The target is the BclA C-terminal domain-containing protein from Eubacteriales, possibly one domain of a longer protein. The binder is a nanobody, a single antibody domain that reaches its target mainly through three loops, CDR1 to CDR3. Both chains are numbered sequentially from their first residue.

Target sequence: MANGTQITLKPGYYLVSYHVSVYLRSAGFMQVTPSYNGAPHLELGIYSRTSEASTVGGSNTIVISVPSDTNFTLTYNSNAMSVEGAATVSVVKLQA

Starting nanobody: EVQLVESGGGLVQAGGSLRLSCVASGITLENHLLAWYRQPPGNERDWVATIVDDFLQYADSVKGRFTVSRDNAKNTLYLQMNSLEPEDTATYYCWDSEDNIWGQGTLVTVSS

A model of the two together, with the target as the first chain:
């Protein structure tokens, strides 16, 4: 699922937690990248690899500063056929 | 112990080409998701290109001009930069996602 999750955020500070899992039908990788404030942030992404057919996944929790309206988006990339992906995104606006 | 070292930066005229290298020590880069970032003067670090296995990804601003590649035998990541423009001026960094390690950077200056 490329560009499968998109959440619009107003200016503020947010705690964002995300979890992604998929079953890869062969050896390969899953790469999930968060994008916000007009840029992808690969260093905050989820990268998971398997040497055989298996479930891969991960999660991350970050605090972001949103100076102006932005979309928070997760994008997915892989070199193996995947089935039944699951993604959860939780966003909590923090009081300043 | 683990280190990434970029080289190949310098001053080049617009329209010119440069090839950057990122040599790893203390780790083996094979099967790692690796990326190039750049930081223009006075600006934030921007993603440029990513390589994982045979998959290559590029920022829109560099597609068709830059090529990322890897030589596993030399434990080295490369960035071939063609048709350089003044807006490509930046310090270029390599990044290894597996170890979350950044290089120290190599400066590229593109003059008009």
């Amino acid at each position: 699922m490329a560009n499968g999750t998109q959440i619009t955020l107003k200016p503020g500070y947010y705690l964002v937690s995300y979890h992604v899992s998929v079953y890869l039908r062969s050896a390969g990788f899953m790469q999930v990248t968060p994008s916000y404030n007009g840029a992808p942030h690969l260093e905050l992404g989820i990268y998971s690899r398997t040497s055989e057919a298996s479930t891969v996944g991960g999660s991350n929790t970050i605090v972001i500063s949103v100076p102006s309206d932005t979309n928070f988006t997760l994008t997915y990339n892989s070199n193996a056929m995947s089935v039944e992906g699951a993604a959860t995104v939780s966003v909590v606006k923090l009081q300043a | 112990e683990v280190q990434l070292v970029e080289s190949g930066g310098g001053l080049v005229q617009a329209g010119g080409s440069l090839r950057l290298s990122c040599v790893a020590s203390g780790i083996t880069l094979e099967n790692h998701l690796l990326a190039w970032y750049r930081q223009p003067p006075g600006n934030e670090r921007d993603w440029v290109a990513t390589i994982v296995d045979d998959f290559l990804q590029y920022a829109d601003s560099v597609k068709g001009r830059f090529t990322v590649s890897r030589d596993n035998a030399k434990n080295t990541l490369y960035l071939q930069m063609n048709s350089l423009e003044p807006e490509d001026t930046a310090t270029y960094y390599c990044w290894d996602s597996e170890d979350n390690i950044w290089g120290q950077g190599t400066l590229v200056t593109v003059s008009s």

How does this nanobody sit? CDR2 covers much of the site. Its Val52, Asp53 and Phe55 all pack on target Phe29, Val52 also reaches target Tyr47, and Phe55 also reaches target Asn79. Asp53 adds a salt bridge with target Arg49 and a hydrogen bond to target Asn79. Thr50 packs on target Leu42, and Gln57 hydrogen-bonds to target Gln31. From CDR1, Leu33 packs on target Gln31 and Tyr47, while Asn31 packs on target Arg49 and uses its backbone to hydrogen-bond to target Tyr47 and Arg49. Framework Trp47 packs on target Pro40 and Leu42, framework Tyr37 hydrogen-bonds to target Glu43, and CDR3 Trp95 packs on target Leu42 and Glu43.

The structures are modelled, and every verdict on binding comes from a number calculated on the predicted interface; nothing here is measured. Each round compares a variant with the incumbent, the best design so far.

## Round 1: D53E

**Problem.** Asp53 in CDR2 packs on target Phe29, pairs with target Arg49 and hydrogen-bonds to target Asn79. Glutamate keeps the negative charge on a longer side chain. Does the extra length matter?

**Solution.** The mutation is computed to be unfavorable, and the incumbent stays. The model gives no dependable placement for Glu53, so the contacts cannot explain the result. The longer side chain may simply fit less well beside Arg49.

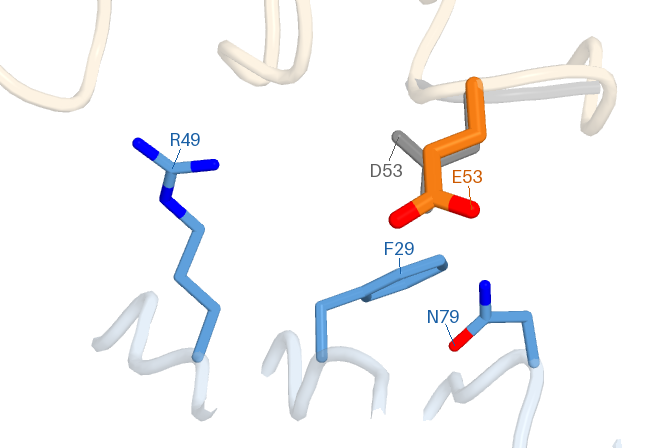
Binder D53E near target Phe29, Arg49 and Asn79, with the old side chain gray, the new one orange and target residues blue. These views use one predicted model apiece and draw its polar contacts as dashes; the text counts only contacts that most of the models share.

## Round 2: T50L/F55Y

**Problem.** Two CDR2 residues change. Thr50 packs on target Leu42; Phe55 packs on target Phe29 and Asn79. Can this surface take a larger nonpolar residue at 50 and a hydroxyl on the ring at 55?

**Solution.** The pair underperforms the incumbent in silico and is set aside. Neither new side chain is placed reliably. Leucine's bulk or tyrosine's added polarity could be the cost, but the round cannot separate them.

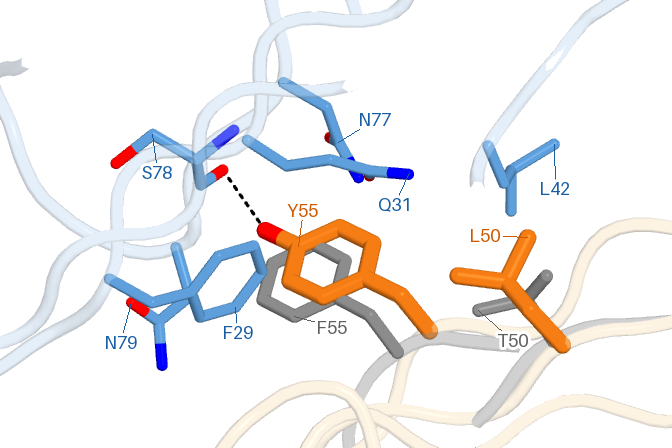
Binder T50L and F55Y near target Phe29, Gln31, Leu42, Asn77, Ser78 and Asn79.

## Round 3: V52T/F55L

**Problem.** Val52 packs on target Phe29 and Tyr47, and Phe55 packs on target Phe29 and Asn79. Threonine is close to valine in size but more polar; leucine is nonpolar but has no ring. What happens when both go in?

**Solution.** By the model, this variant is less likely to bind, so the incumbent holds. The new positions are uncertain again. A plausible reading is that the site loses nonpolar character at 52 and aromatic surface at 55, in unknown proportion.

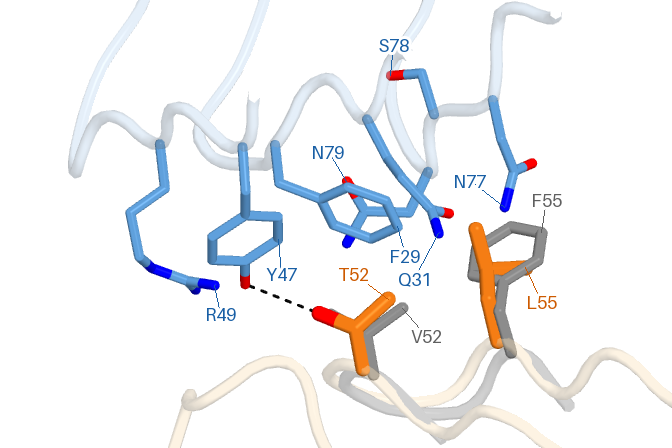
Binder V52T and F55L near target Phe29, Gln31, Tyr47, Arg49, Asn77, Ser78 and Asn79.

## Round 4: D53G/S97V

**Problem.** Glycine removes the whole Asp53 side chain, with its links to target Phe29, Arg49 and Asn79. In CDR3, Ser97, which only grazes target Tyr47, becomes the more nonpolar valine. How does the exchange balance?

**Solution.** It is computed to be unfavorable, and the incumbent is unchanged. Neither replacement has a trustworthy pose. Glycine cannot offer Arg49 a charged partner, which probably hurts, though the share due to Val97 is unknown.

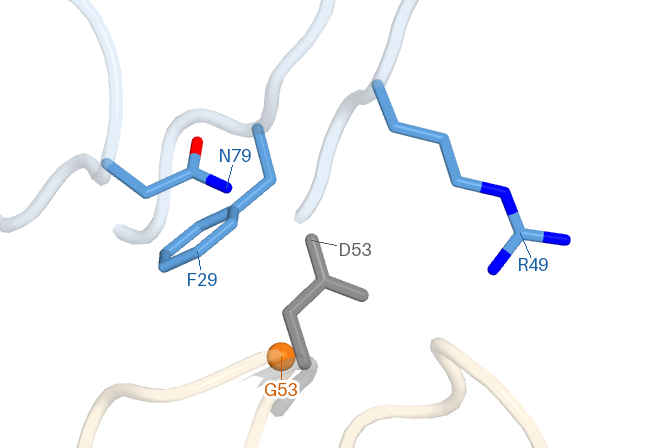
Binder D53G near target Phe29, Arg49 and Asn79.

## Round 5: E98V

**Problem.** Glu98 in CDR3 makes only slight contact with target Tyr47. Valine gives up the charge for a smaller, nonpolar side chain. Is that a good trade here?

**Solution.** The variant outperforms the starting design in silico and becomes the incumbent. Val98 now packs on target Tyr47. A nonpolar side chain likely suits that aromatic neighbor better than a loosely engaged charge.

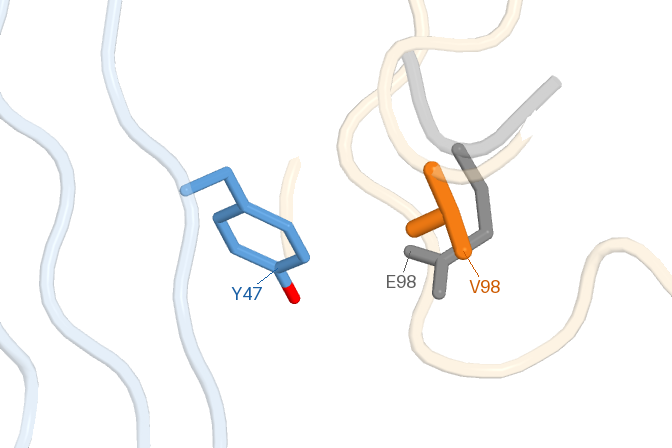
Binder E98V near target Tyr47.

## Round 6: D53E

**Problem.** With Val98 in place, the Round 1 mutation returns. Asp53 still packs on target Phe29, pairs with Arg49 and hydrogen-bonds to Asn79. Does the new background change the answer?

**Solution.** Glu53 is again less likely to bind, by the model, and the incumbent stays. This time the pose is clear, and Glu53 keeps all three of aspartate's contacts. What disappears is the hydrogen bond from the backbone of binder Asn31 to target Arg49. The longer side chain may disturb its surroundings even while preserving its own contacts.

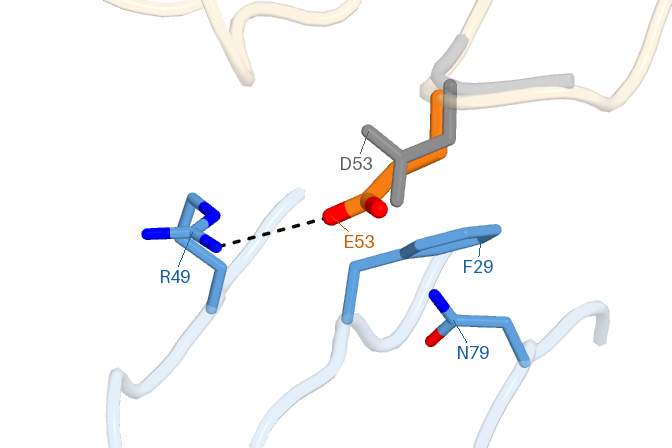
Binder D53E in the Val98 background, near target Phe29, Arg49 and Asn79.

## Round 7: D53N/S97D

**Problem.** Asparagine nearly matches Asp53 in size but is neutral, so it tests the charge facing target Arg49. Alongside it, Ser97, still only brushing target Tyr47, becomes a negatively charged aspartate. Can the charge move from one loop to the other?

**Solution.** The pair underperforms by a wide margin in silico, and the incumbent remains. Neither residue is confidently placed. Losing the salt bridge at 53 is a reasonable suspect, but Asp97 may contribute too.

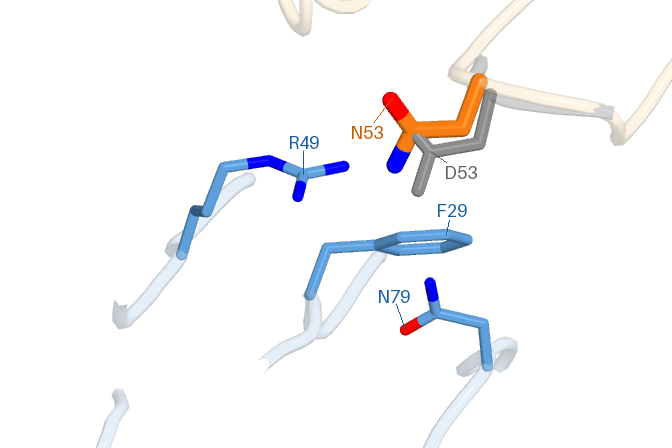
Binder D53N laid onto the earlier design's pose, near target Phe29, Arg49 and Asn79.

## Round 8: L33R/V52I

**Problem.** Leu33 in CDR1 packs on target Gln31 and Tyr47; arginine brings length, charge and hydrogen-bonding ability. Val52 packs on target Phe29 and Tyr47; isoleucine is a slightly larger nonpolar residue. Do these changes help together?

**Solution.** They are computed to be favorable, and the double mutant is the new incumbent. Arg33 hydrogen-bonds to target Gln31 and still packs on Tyr47, while Ile52 keeps valine's contacts. Binder Gln57 gains a hydrogen bond to target Asn77. There are losses: Asn31 gives up its backbone bond to Tyr47 and its packing on Arg49, and Asp53 no longer packs on Phe29. Arginine's new polar link may outweigh them, but the pair shares the credit.

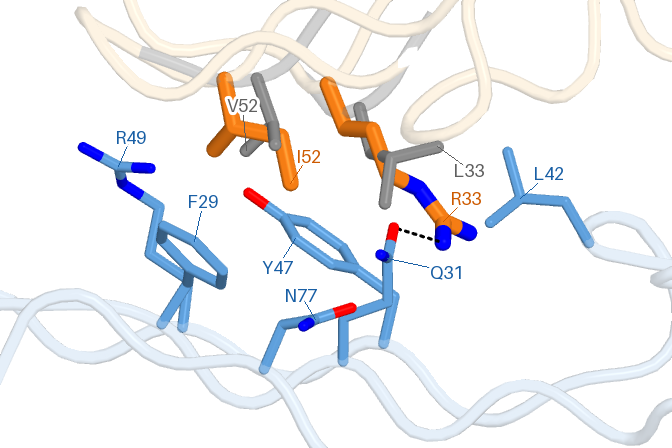
Binder L33R and V52I near target Phe29, Gln31, Leu42, Tyr47, Arg49 and Asn77.

## Round 9: R33A

**Problem.** Alanine cuts Arg33 back to a stub, taking away its hydrogen bond to target Gln31 and its packing on Tyr47. How much does the design rely on that side chain?

**Solution.** The variant is far less likely to bind, by the model, so Arg33 stays. Ala33 has no settled pose, but it is too short and nonpolar to replace what arginine does.

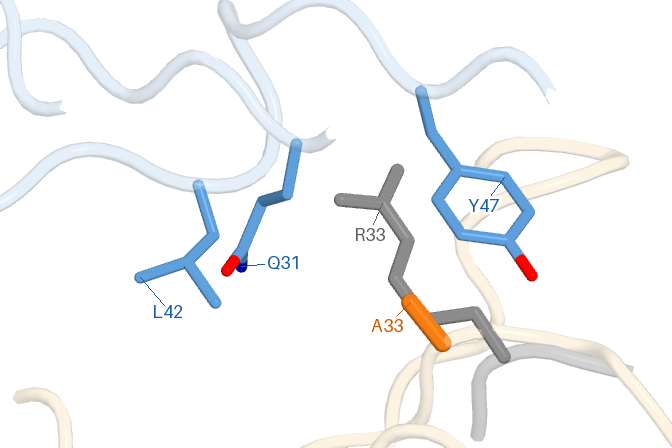
Binder R33A near target Gln31, Leu42 and Tyr47.

## Round 10: F55W

**Problem.** In the incumbent, Phe55 packs on target Phe29 and Asn77. Tryptophan is also aromatic but larger. Is there room for it?

**Solution.** The model favors the change, and F55W joins the incumbent. Trp55 packs on the same two residues, so the contact list does not show a difference. A broader aromatic surface against Phe29 is the likely gain.

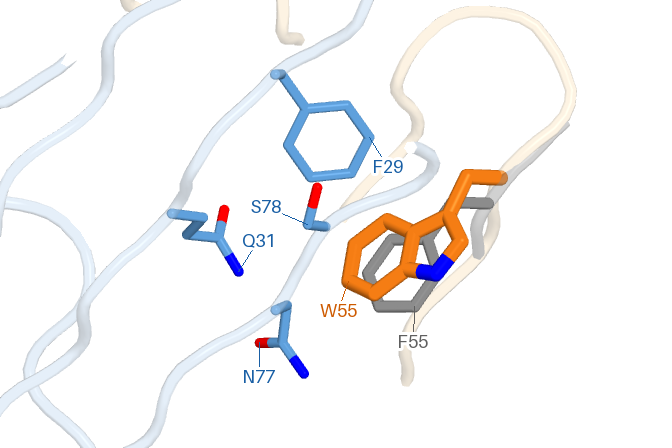
Binder F55W near target Phe29, Gln31, Asn77 and Ser78.

## Round 11: R33L

**Problem.** Leucine, the starting residue at 33, replaces Arg33, which hydrogen-bonds to target Gln31 and packs on Tyr47. Is arginine still needed now that Ile52 and Trp55 are present?

**Solution.** Leu33 underperforms heavily in silico, and the incumbent stands. It packs on target Gln31 and Tyr47, and other contacts return: Asn31 regains its backbone bond to Tyr47 and its packing on Arg49, while Ile52 adds packing on Gln31. Yet Arg33's hydrogen bond is gone, as is Gln57's to target Asn77. Those polar losses may matter more than the added packing.

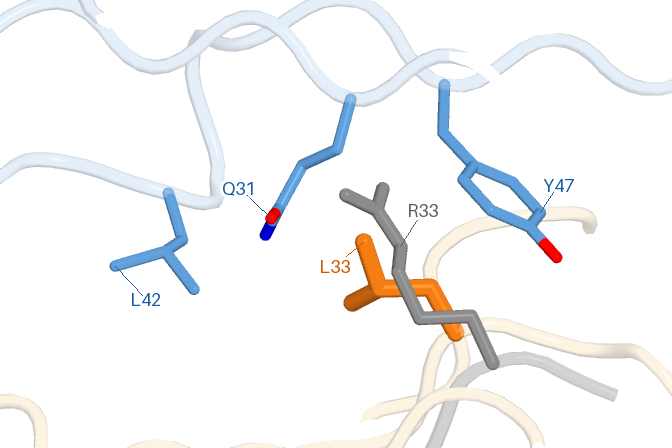
Binder R33L near target Gln31, Leu42 and Tyr47.

## Round 12: R33W

**Problem.** Tryptophan offers a large aromatic surface in place of Arg33, whose contacts are the hydrogen bond to target Gln31 and packing on Tyr47. Can size and aromaticity stand in for a flexible charged chain?

**Solution.** The mutation is computed to be strongly unfavorable, and the incumbent keeps its arginine. Trp33 cannot be placed with confidence. It is bulky and uncharged, so it probably cannot fill arginine's role.

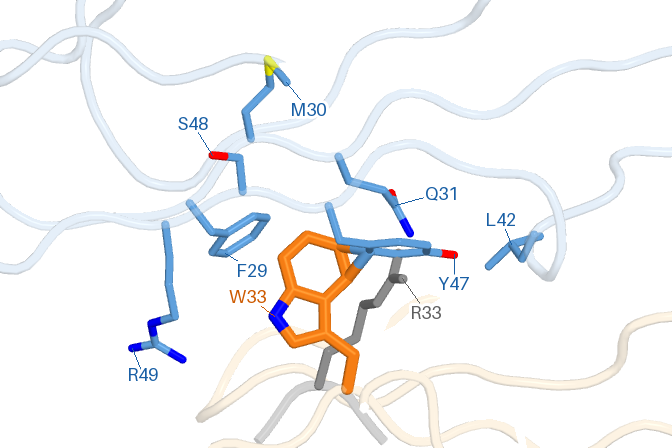
Binder R33W near target Phe29, Met30, Gln31, Leu42, Tyr47, Ser48 and Arg49.

## Round 13: I52D/W55F

**Problem.** Ile52 packs on target Phe29 and Tyr47, and Trp55 packs on target Phe29 and Asn77. Aspartate puts a charge at 52, while phenylalanine restores the earlier residue at 55. Can the site accept both?

**Solution.** By the model, this pair is far less likely to bind, and the incumbent is kept. Both poses are uncertain. W55F alone would recreate the Round 8 design, which trails less severely, so Asp52 probably carries much of the penalty: a charge suits two aromatic neighbors poorly.

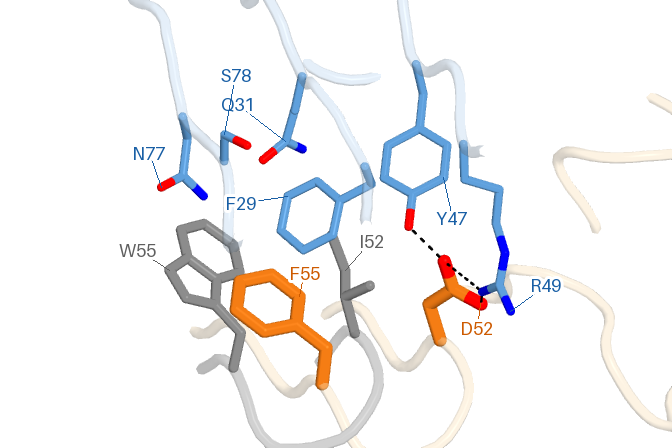
Binder I52D and W55F near target Phe29, Gln31, Tyr47, Arg49, Asn77 and Ser78.

## Round 14: T50V/V98E

**Problem.** Thr50 packs on target Leu42; valine is similar in size but less polar. Val98 no longer holds any steady target contact, and glutamate is the starting residue there. What does the combination do?

**Solution.** It outperforms in silico and becomes the incumbent. Val50 still packs on Leu42, and Glu98 lightly touches target Tyr47 and Arg49, though Trp95 loses its packing on Leu42. Valine's nonpolar match to Leu42 is a possible benefit, but no variant separates the two mutations.

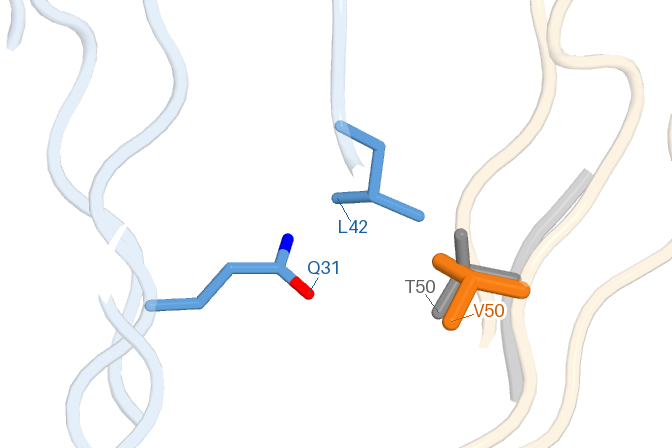
Binder T50V near target Gln31 and Leu42.

## Round 15: W55S/E98D

**Problem.** Serine replaces Trp55, which packs on target Phe29 and Asn77. Aspartate shortens Glu98, which grazes target Tyr47 and Arg49. How much can these side chains shrink?

**Solution.** The variant falls far behind in silico, and the incumbent is unchanged. Ser55 still packs on Phe29 but loses Asn77; Asp98 touches only Tyr47, and lightly. Losing the large aromatic surface at 55 is the likelier problem, though the pair is not separated.

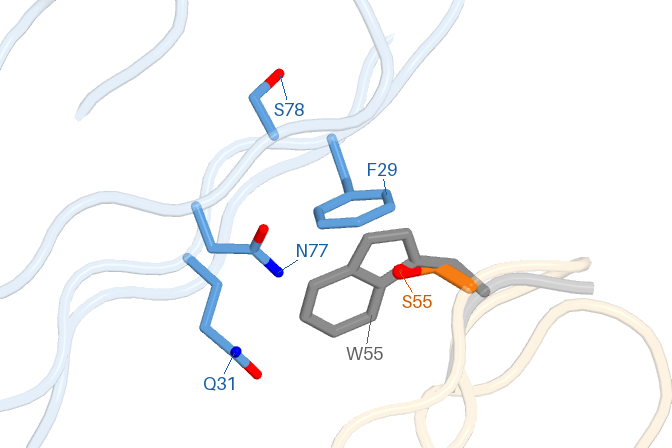
Binder W55S near target Phe29, Gln31, Asn77 and Ser78.

## Round 16: A35W

**Problem.** Ala35 in CDR1 is small and has only marginal contact with target Leu42. Tryptophan could cover more of the target. Is there space?

**Solution.** The change is computed to be very unfavorable, and Ala35 stays. Trp35 does pack on target Leu42 and Glu43, Trp55 adds packing on Gln31, and Glu98 forms a salt bridge with Arg49. In return, Tyr37 loses its hydrogen bond to the backbone of Glu43, Trp47 its packing on Pro40 and Val50 its packing on Leu42. The bulk probably displaces neighbors that already work well.

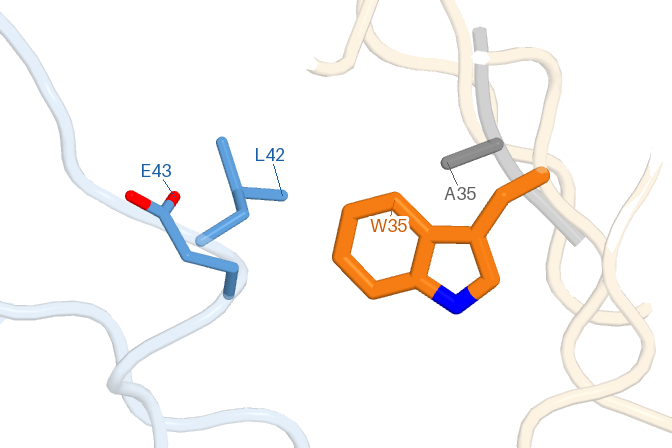
Binder A35W near target Leu42 and Glu43.

## Round 17: R33P

**Problem.** Proline is compact, rigid and uncharged. Arg33 still hydrogen-bonds to target Gln31 and packs on Tyr47. Can proline hold this position?

**Solution.** Pro33 is much less likely to bind, by the model, and the incumbent remains. Its pose is unreliable, but proline has no side chain able to replace arginine's hydrogen bond.

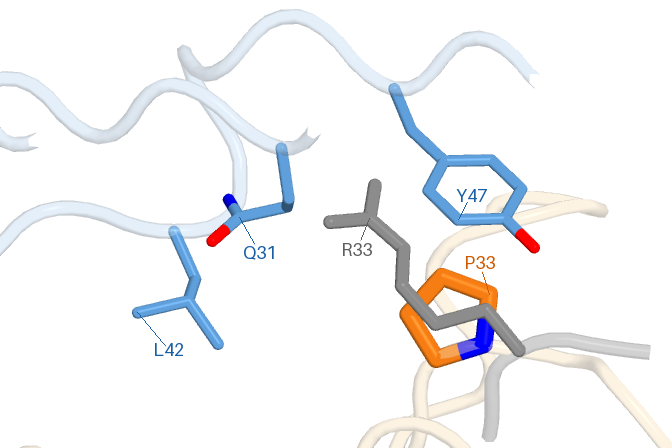
Binder R33P near target Gln31, Leu42 and Tyr47.

## Round 18: R33L

**Problem.** Leucine is tried at 33 once more, now with Val50 and Glu98 present. Arg33's contacts are as before: target Gln31 and Tyr47. Does the newer background tolerate the swap?

**Solution.** The variant underperforms by a large margin in silico, so Arg33 is retained. Leu33 packs on Gln31 and Tyr47, Asn31 regains its contacts with Tyr47 and Arg49, and Ile52 packs on Gln31. Against that, Gln57 loses its hydrogen bonds to target Gln31 and Asn77, and Tyr37 its packing on Glu43. Added packing again seems unable to offset the lost polar contacts.

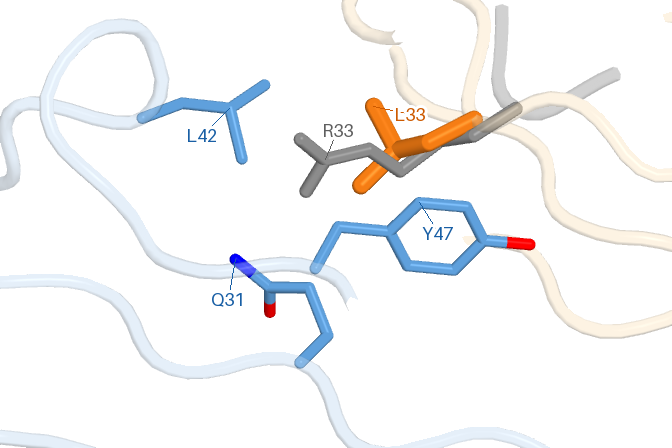
Binder R33L in the Val50 and Glu98 background, near target Gln31, Leu42 and Tyr47.

## The overall best

The best design is the Round 14 incumbent. It differs from the start by L33R/T50V/V52I/F55W, with Glu98 back in place, and it is computed to be far more favorable than the starting design.

Final sequence: EVQLVESGGGLVQAGGSLRLSCVASGITLENHRLAWYRQPPGNERDWVAVIIDDWLQYADSVKGRFTVSRDNAKNTLYLQMNSLEPEDTATYYCWDSEDNIWGQGTLVTVSS

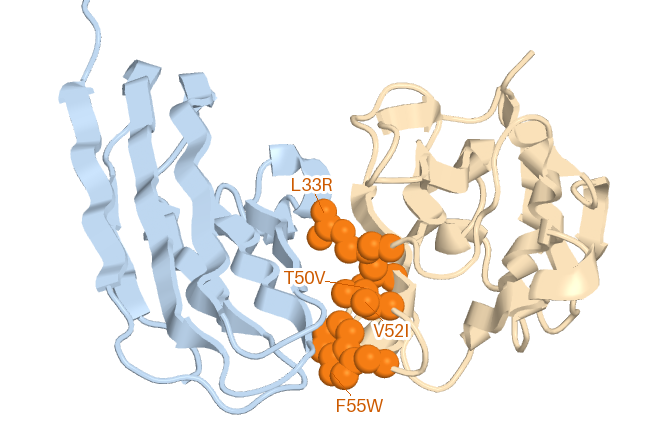
The whole final complex, target pale blue and binder pale orange, with side chains that differ from the start as orange spheres.

## What this target wants from a binder

The predictions favor a long, positively charged side chain at 33, where arginine hydrogen-bonds to target Gln31 and packs on Tyr47. Alanine, leucine, tryptophan and proline each fall far behind when they replace it alone. At 53 they favor aspartate, facing target Arg49. Glutamate is worse alone in two backgrounds, while glycine and asparagine lose only in pairs, so their separate costs are less certain.

Target Phe29 calls for nonpolar, preferably aromatic, partners. Tryptophan at 55 beats phenylalanine in a clean comparison; tyrosine, leucine and serine fare worse, but always with a second mutation. Isoleucine at 52 belongs to the best design, whereas polar threonine and charged aspartate appear only in losing pairs. Near target Leu42, valine at 50 looks suitable and leucine does not, again with shared credit and blame.

Position 98 depends on context: valine helps early, yet glutamate returns in a winning pair. Position 97 is unresolved. Position 35 should stay small, since tryptophan there gains contacts but costs its neighbors theirs. Tyr37, Trp47, Gln57 and Trp95 also touch the target, but they are never varied, so their importance is inferred from contacts alone.

The main things to avoid are losing the charges at 33 and 53, putting a charge at 52, and judging a mutation by how many contacts it adds.